# An antibody Fv against a Methanococcales cation antiporter

Target, a cation antiporter from Methanococcales or one domain of it: MRLLATIGYLAVLIKAITESWVDVVRRSINGKIEPQIIEMESIIENPTGLILLSWSITATPGTLVIDLLPEERKLKVAVISPRSREDIVPFEPYIKKMFD

Starting Fv: VH: EVQLVESGAEVKKPGSSVKVSCKASGYIFLMYSIHWVRQAPGQGLEWMGGINPAYEKAYYAQKFQGRVTITADESTSTAYMELSSLRSEDTAVYYCARYEYYGGHSLGVWGQGTTVTVSS VL: QSALTQPASVSGSLGQSVTISCTGTSSDVGKYYYVSWYQQHPGKAPNLMIYEDNRASGVSNRFSGSKSGNTASLTISGLQAEDEADYYCSSRGDDNTFVFGGGTKLTVL

This is the structural model for those sequences.
């Protein structure tokens, strides 16, 4: 586990929470929402890392993990609006470096 | 202020290689991906590839697979694009750009461009 | 699906509105909201104008983006001389790649 990876994770998580909060407020005001469920496969192999990934996604406003399939490294994520993978899991590479 | 500053113009011979640098400032380098887009004279924009420096892994447009190498150096906050086996049709302006988090798969900050001229 | 289709040129008079189309397929534009629009003046780098339905920071509210089916549209109202430029759309391609349209030259009459 690398200290720099942990610091990077925390920085990216704070950034993601802040930007997502601004986005959710904007969408609440303008009404531009289109809720979807996205299935994605994680690069993280360690189950503890996958749990941390799931918590990080859920802590980010506008995204919520509704299912985790650890054997397949798959997650189902509910999103308030369509988003790219990099927008949902910007902290994933840091979690991988922390646990794998 | 977020900035991407590219290296200077290059004149190259066919068959050689060029390596363009893109120095980032004003943000934490590992938090954003850098992408490369080129534009031949009088032509449109063409995506070449990108790198997520936190993954330490690059991805490439199929057209350039095997000829392009994209790297990043965290210690200098600099991304590099190297294009090998240059031909005259590789004459273009080469841009680096930063992928925007929550920007809907968009490129929000661009370098000034590096002109690469391939002539015999 | 490698490229998005844009008209080669469009024109409009000062103060009028124009719309630039960007047509893809059900696998890209029709599937995702990830259509972005870039403005490029001669000799300059592209500048992000629209991402999804949002204006980039500092972009006039005269610019708006929309999408219907496999076609995204950039609408510029109240045309000004400085709007004369090249406009590119982009969308997500396969495997986290970018796809650009061929570009549209806007002429302000």
């Amino acid at each position: 586990m690398r200290l720099l990876a942990t610091i990077g994770y925390l920085a990216v998580l704070i950034k993601a929470i802040t930007e997502s909060w601004v986005d959710v407020v904007r969408r609440s005001i303008n009404g531009k929402i289109e809720p979807q469920i996205i299935e994605m496969e994680s690069i993280i192999e360690n189950p503890t890392g996958l749990i941390l990934l799931s918590w990080s996604i859920t802590a980010t406003p506008g995204t919520l993990v509704i299912d985790l399939l650890p054997e397949e490294r798959k997650l189902k994520v509910a999103v308030i609006s369509p988003r790219s993978r990099e927008d949902i899991v910007p902290f994933e590479p840091y979690i991988k470096k922390m646990f794998d | 202020e977020v900035q991407l500053v590219e290296s200077g113009a290059e004149v190259k011979k066919p068959g050689s290689s060029v390596k363009v640098s893109c120095k980032a400032s004003g943000y934490i380098f590992l938090m954003y991906s850098i992408h490369w887009v080129r534009q031949a004279p009088g032509q449109g924009l063409e995506w070449m590839g990108g790198i997520n420096p936190a993954y330490e892994k690059a991805y490439y447009a199929q057209k350039f697979q095997g000829r392009v190498t994209i790297t990043a150096d965290e210690s200098t906050s600099t991304a590099y694009m190297e294009l090998s086996s240059l031909r005259s049709e590789d004459t273009a302006v080469y841009y680096c750009a930063r992928y925007e988090y929550y920007g809907g798969h968009s490129l929000g900050v661009w370098g000034q461009g590096t002109t690469v001229t391939v002539s015999s | 699906q490698s490229a998005l289709t844009q008209p080669a040129s469009v024109s409009g008079s000062l103060g009028q509105s124009v719309t630039i189309s960007c047509t893809g397929t059900s696998s890209d534009v029709g599937k995702y909201y990830y259509v972005s629009w870039y403005q490029q003046h001669p000799g300059k780098a592209p500048n992000l104008m629209i991402y999804e339905d949002n204006r980039a920071s500092g972009v006039s509210n005269r610019f708006s983006g929309s999408k219907s089916g496999n076609t995204a549209s950039l609408t510029i109202s109240g045309l000004q001389a400085e709007d004369e430029a090249d406009y590119y759309c982009s969308s997500r391609g396969d495997d986290n790649t970018f796809v650009f349209g061929g570009g549209t030259k806007l002429t302000v009459l």

The site includes helical target residues such as K15, R27, E86 and D87, and loop residues such as K32 and P82. Binder residues are marked HC (heavy chain) or LC (light chain) and numbered sequentially along each chain, not by an antibody scheme.

Every structure and every effect on binding here comes from computation, not experiment. Each trial is compared with the baseline, the best design so far.

## CDR-H1 and the first two light-chain loops

Q: HC Y32 lies against target K15 and hydrogen-bonds to it. With HC Y32E, would the binder hold on more firmly?

A: No, it is predicted to hold less firmly, and its position on the target is uncertain. Glutamate could pair with lysine, but that apparently does not replace tyrosine's combination of ring and hydroxyl.

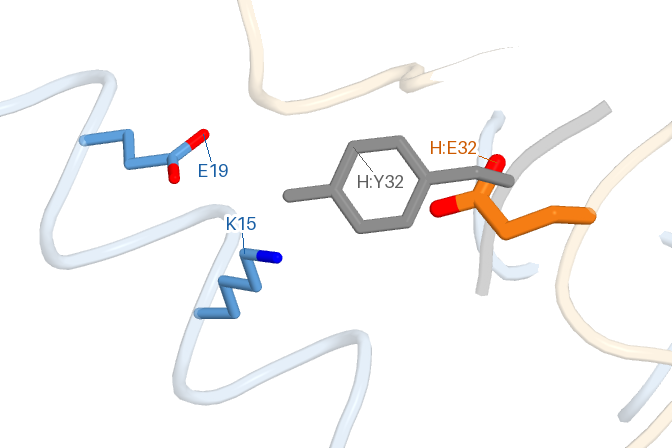
HC Y32E, with the old side chain gray, the new one orange, and target K15 and E19 blue. Only one of the repeated predictions is pictured each time, with dashes for its possible hydrogen bonds; only those that persist from model to model count as bonds in the text.

Q: LC Y33 rests on target P82. Is LC Y33N affinity-enhancing, affinity-reducing or affinity-neutral?

A: Affinity-reducing, by prediction. No reliable pose emerges. Aromatic rings stack well on proline, and a small amide probably loses that contact without supplying another.

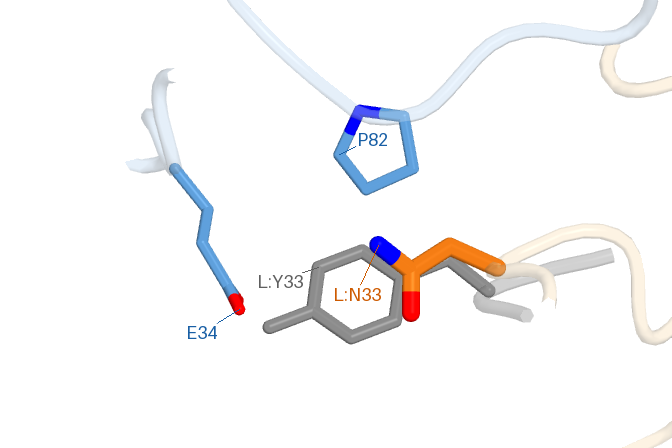
LC Y33N, overlaid on the baseline pose, near target E34 and P82.

Q: HC S33 only grazes target E86. Does HC S33T bind better or worse than the baseline?

A: Worse, in the model, with no dependable contacts to examine. There may be little room here for even one more methyl group.

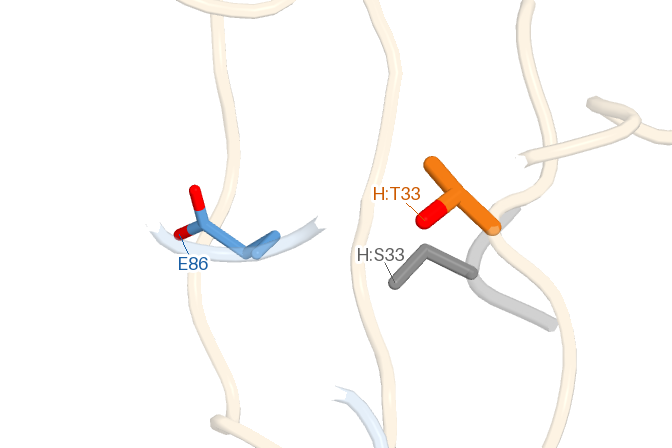
HC S33T beside target E86.

Q: LC Y34 also lies against target P82. Would LC Y34L give a firmer hold?

A: No, the computed hold is weaker, and the binder cannot be placed with confidence. Leucine is hydrophobic, so tyrosine seems to offer more than a nonpolar surface.

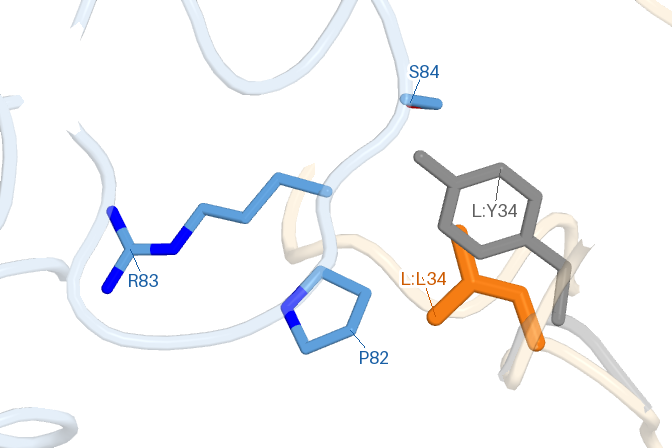
LC Y34L, overlaid on the baseline pose, near target P82, R83 and S84.

Q: LC E52 forms a salt bridge with target R27. How is LC E52D best categorised?

A: As affinity-reducing in the prediction, with the pose unresolved. Aspartate keeps the charge but is one carbon shorter, so it may struggle to reach the arginine.

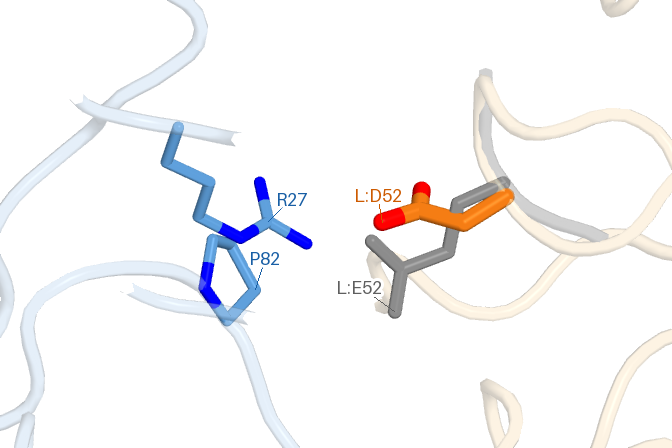
LC E52D, overlaid on the baseline pose, near target R27 and P82.

## The heavy-chain loops and CDR-L1

Q: HC Y99 brushes target D87, while LC Y33 rests on target P82. Do HC Y99H and LC Y33D together leave binding better or worse?

A: Neither; predicted binding is about equal, and the baseline stays. The pose shifts, and HC H99 has no steady contact. LC D33 forms a salt bridge with target R27 as LC E52 loses its own. LC Y32 settles against target P82 and R83, while LC Y34 leaves that proline and hydrogen-bonds to target D87. Gains and losses appear to cancel.

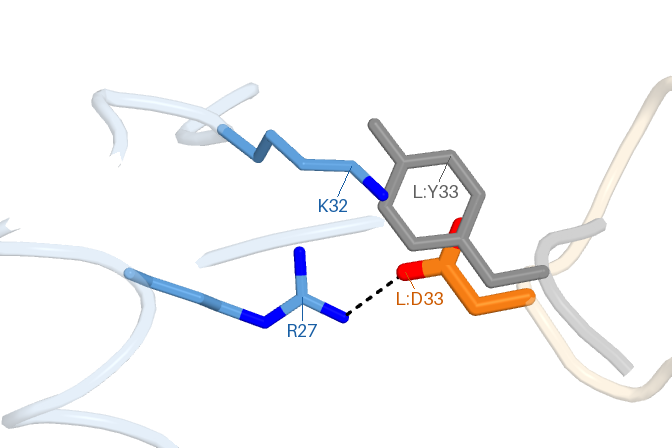
LC Y33D near target R27 and K32, with the baseline overlaid on the new pose.

Q: HC A54 sits against target P93 and Y94. With HC A54W, would the binder grip more firmly?

A: No, less firmly, according to the model, which finds no clear placement. Alanine already reaches the helix, so an indole is probably too bulky.

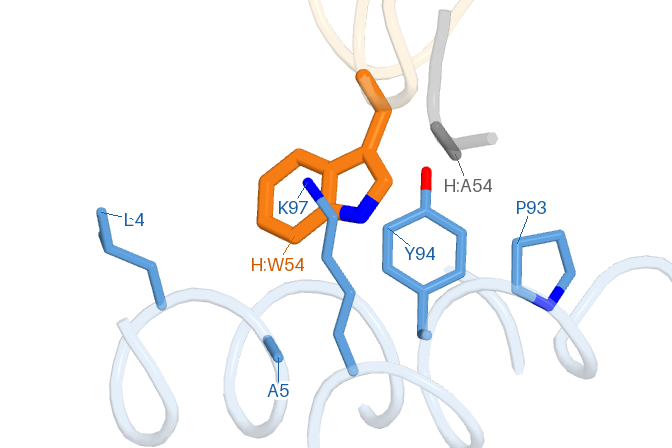
HC A54W among target L4, A5, P93, Y94 and K97.

Q: LC Y34F removes only the hydroxyl from a ring that touches target P82. Does it enhance affinity, reduce it or leave it alone?

A: It reduces predicted affinity and leaves the pose uncertain. Since the ring survives, the hydroxyl probably matters, although the starting contacts do not show why.

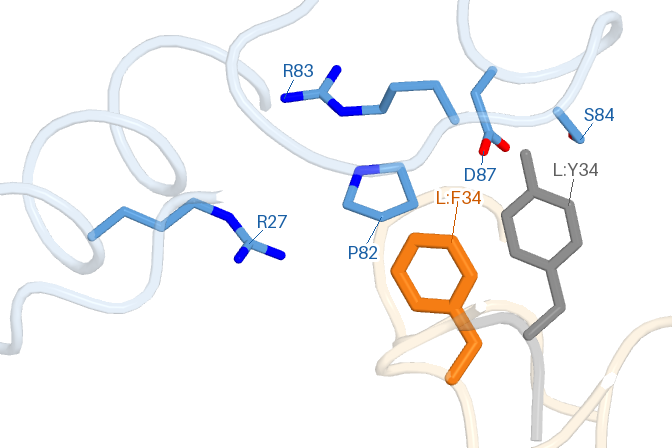
LC Y34F with target R27, P82, R83, S84 and D87.

Q: HC Y55 covers target I43 and P93 and hydrogen-bonds to target E92. Is binding better or worse with HC Y55E?

A: Worse, as computed, and no trustworthy pose results. The likely costs are the lost ring and a negative charge placed beside a target glutamate.

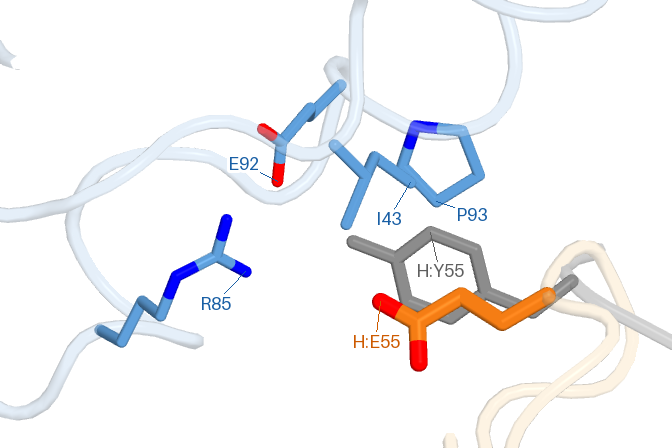
HC Y55E with target I43, R85, E92 and P93.

Q: HC Y99 and LC N54 make glancing contact with target D87 and R26, respectively. Would HC Y99F with LC N54V hold more firmly?

A: No, the pair is predicted to hold less firmly, and its contacts are unclear. Both mutations remove hydrogen-bonding groups near charged residues, and either could be responsible.

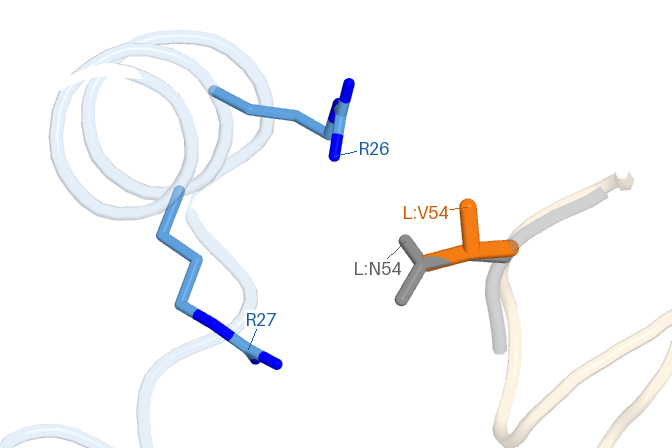
LC N54V, overlaid on the baseline pose, near target R26 and R27.

Q: HC S33Y puts a large ring where serine just reaches target E86. Which way does affinity go?

A: Down, in the model, with no settled pose. Threonine and tyrosine both fare worse than serine, suggesting that this position needs to stay small.

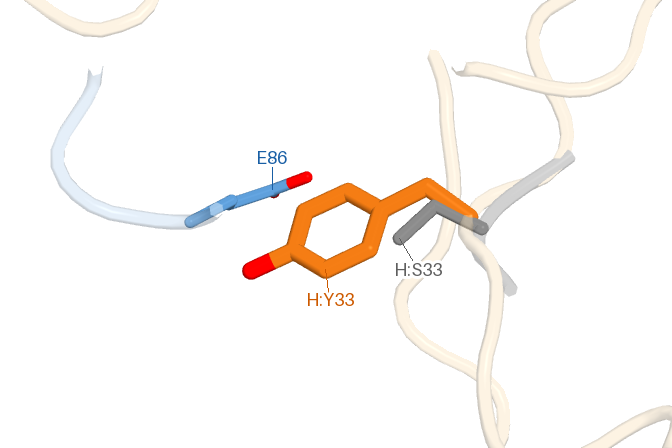
HC S33Y, overlaid on the baseline pose, beside target E86.

## Around the target's P82 loop

Q: LC Y34T swaps the ring on target P82 for a short side chain with a hydroxyl. Is binding better or worse?

A: Predicted binding is worse, so the starting design remains the baseline. The pose is unreliable, but taken with the phenylalanine result, this suggests that the hydroxyl needs the ring to position it.

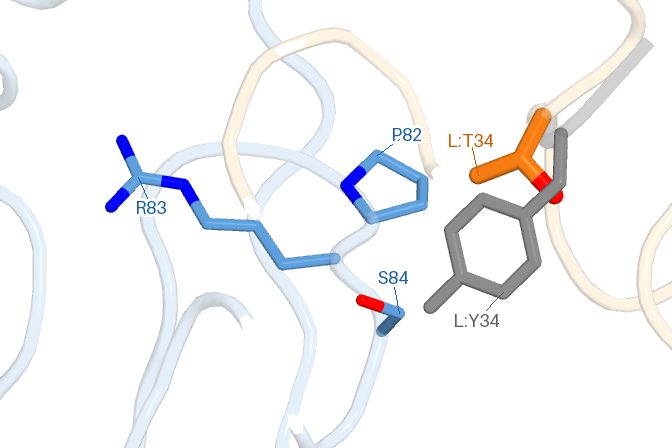
LC Y34T, overlaid on the baseline pose, near target P82, R83 and S84.

Q: LC D94, in CDR-L3, has no lasting contact with the target. Would LC D94I give a firmer hold?

A: Yes, a far firmer one by prediction, and it becomes the baseline. LC I94 lightly touches target R83, S84 and R85, and HC Y99 now lies against target D87. These modest contacts hardly explain so large a gain. Removing a negative charge near target E86 and D87 may help, as may the added nonpolar surface.

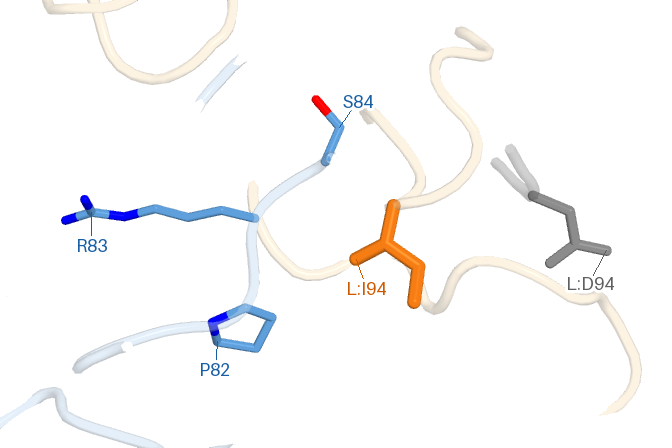
LC D94I near target P82, R83 and S84, with the earlier binder overlaid on the new pose.

Q: In this baseline, LC Y34 rests on target P82 and hydrogen-bonds to its backbone and to target S81. HC L107 has no steady target contact. How is HC L107F with LC Y34S categorised?

A: As strongly affinity-reducing in the model, with no dependable pose. Serine probably cannot reach tyrosine's partners, though HC L107F may share the blame.

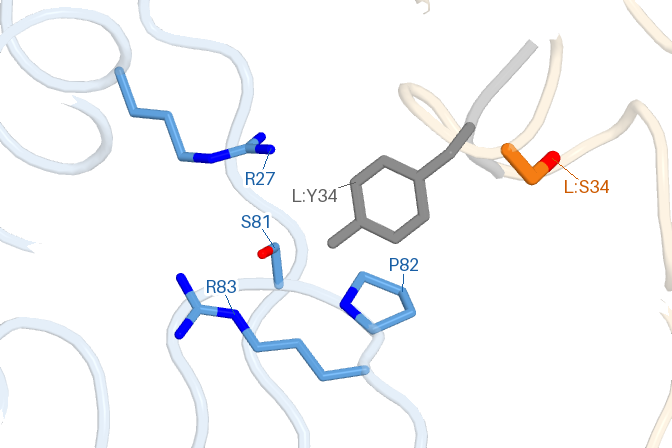
LC Y34S with target R27, S81, P82 and R83.

Q: LC R92 forms a salt bridge with target D87. Does LC R92Y bind better or worse?

A: Far better, as computed, and it joins LC D94I in the baseline. LC Y92 only skims target S84 and D87. Elsewhere, HC N52 meets target E86, LC Y33 hydrogen-bonds to target R27 and the backbone of target K32, and HC H105 leaves target D87. Tyrosine may let the surrounding loops sit better, outweighing the lost salt bridge.

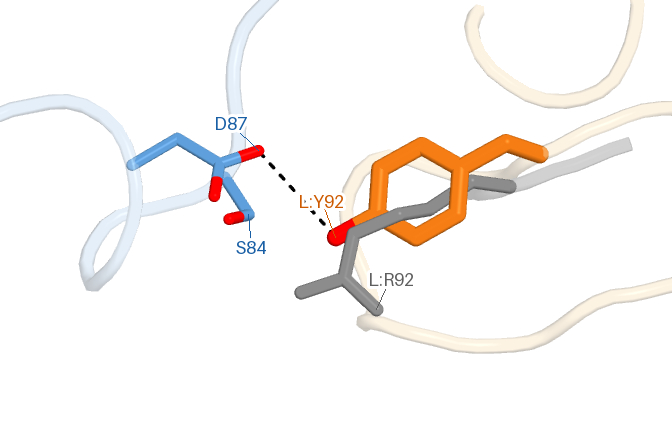
LC R92Y beside target S84 and D87.

Q: HC Y101 lies against target D87, and LC Y34 still engages target S81 and P82. Would HC Y101N with LC Y34V hold more firmly?

A: No, less firmly in the prediction. HC N101 only grazes target K15, E19 and D87, and LC V34 has no stable contact. HC H105 picks up target R83, but HC Y59, HC Y99 and LC Y33 lose contacts with target E86, D87 and R27, respectively. Removing two rings probably loosens the interface, though their shares cannot be separated.

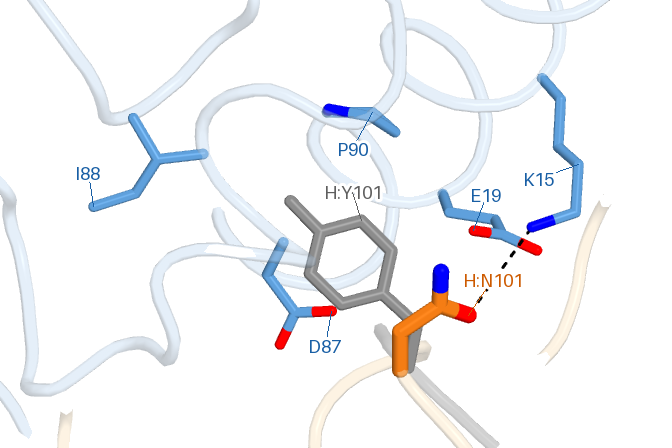
HC Y101N with target K15, E19, D87, I88 and P90.

Q: LC I94 now nestles against target P82 and R83, and LC N96 hydrogen-bonds to target S84. Does LC I94D with LC N96H enhance affinity, reduce it or neither?

A: It sharply reduces predicted affinity, and the binder's placement becomes uncertain. Undoing LC D94I is a plausible cause, given that mutation's effect alone; the part played by LC N96H is unknown.

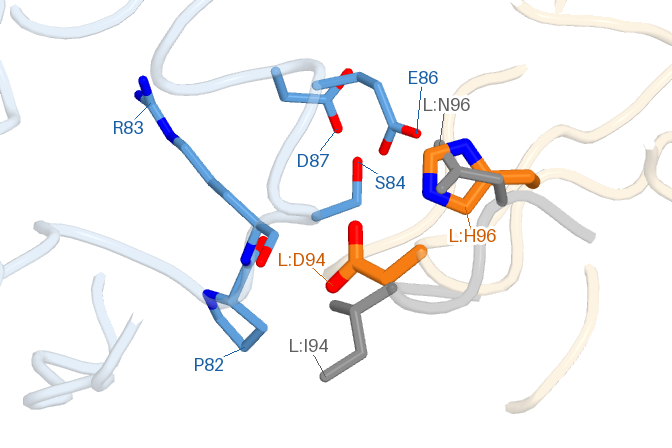
LC I94D and LC N96H with target P82, R83, S84, E86 and D87.

## CDR-H2 and CDR-H3

Q: Neither HC A58 nor HC G103 touches the target consistently. Do HC A58T and HC G103F leave binding better or worse?

A: Better, in the model, and both are carried forward. Neither new side chain makes steady contact. Target E86 trades HC N52 and a hydrogen bond from HC Y59 for a salt bridge with HC K57 and a hydrogen bond with LC N96. HC Y101 also gains a hydrogen bond to target S20. The benefit may come through loop shape, and neither mutation can be credited alone.

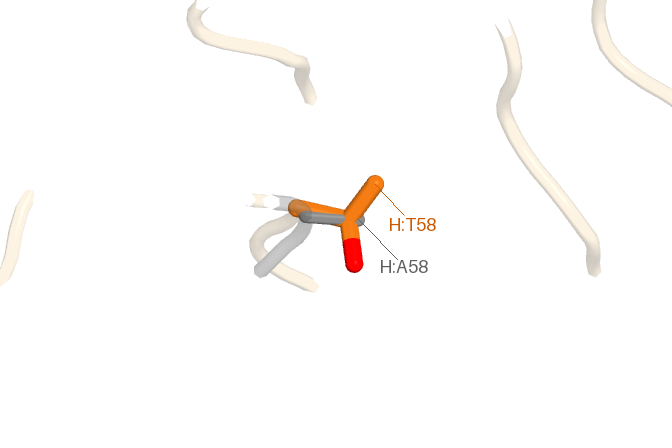
HC A58T, with no target residue close enough to be drawn.

## The whole interface

The best design carries LC D94I, LC R92Y, HC A58T and HC G103F. It has a confidently modelled interface and is predicted to bind far better than the start.

Its sequence: VH: EVQLVESGAEVKKPGSSVKVSCKASGYIFLMYSIHWVRQAPGQGLEWMGGINPAYEKTYYAQKFQGRVTITADESTSTAYMELSSLRSEDTAVYYCARYEYYFGHSLGVWGQGTTVTVSS VL: QSALTQPASVSGSLGQSVTISCTGTSSDVGKYYYVSWYQQHPGKAPNLMIYEDNRASGVSNRFSGSKSGNTASLTISGLQAEDEADYYCSSYGIDNTFVFGGGTKLTVL

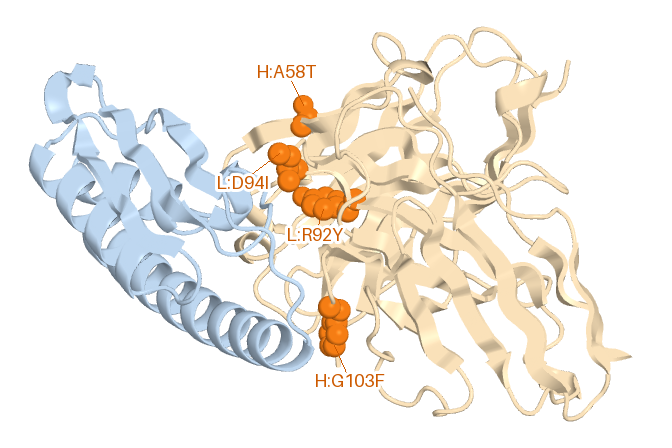
The final complex, with the target pale blue, the binder pale orange and side chains that differ from the start as orange spheres.

The predictions favor surrounding target P82 with tyrosines at LC 33 and LC 34 and isoleucine, rather than aspartate, at LC 94. LC Y34 seems to need both ring and hydroxyl, since leucine, phenylalanine and threonine each fall short. Nearby, LC 92 does better as tyrosine than as arginine, even at the cost of a salt bridge.

On the heavy chain, they favor tyrosine at HC 32 against target K15, and at HC 55 against target I43, E92 and P93. HC Y99 and HC Y101 cover target D87, though neither is tested alone. Charged partners complete the modelled interface: HC K57 with target E86, LC D53 with target K32, and LC E52 with target R27, where glutamate's length appears to matter.

The predictions argue against enlarging HC S33, putting a bulky ring at HC A54, shortening LC E52, or replacing HC Y32 or HC Y55 with an acid.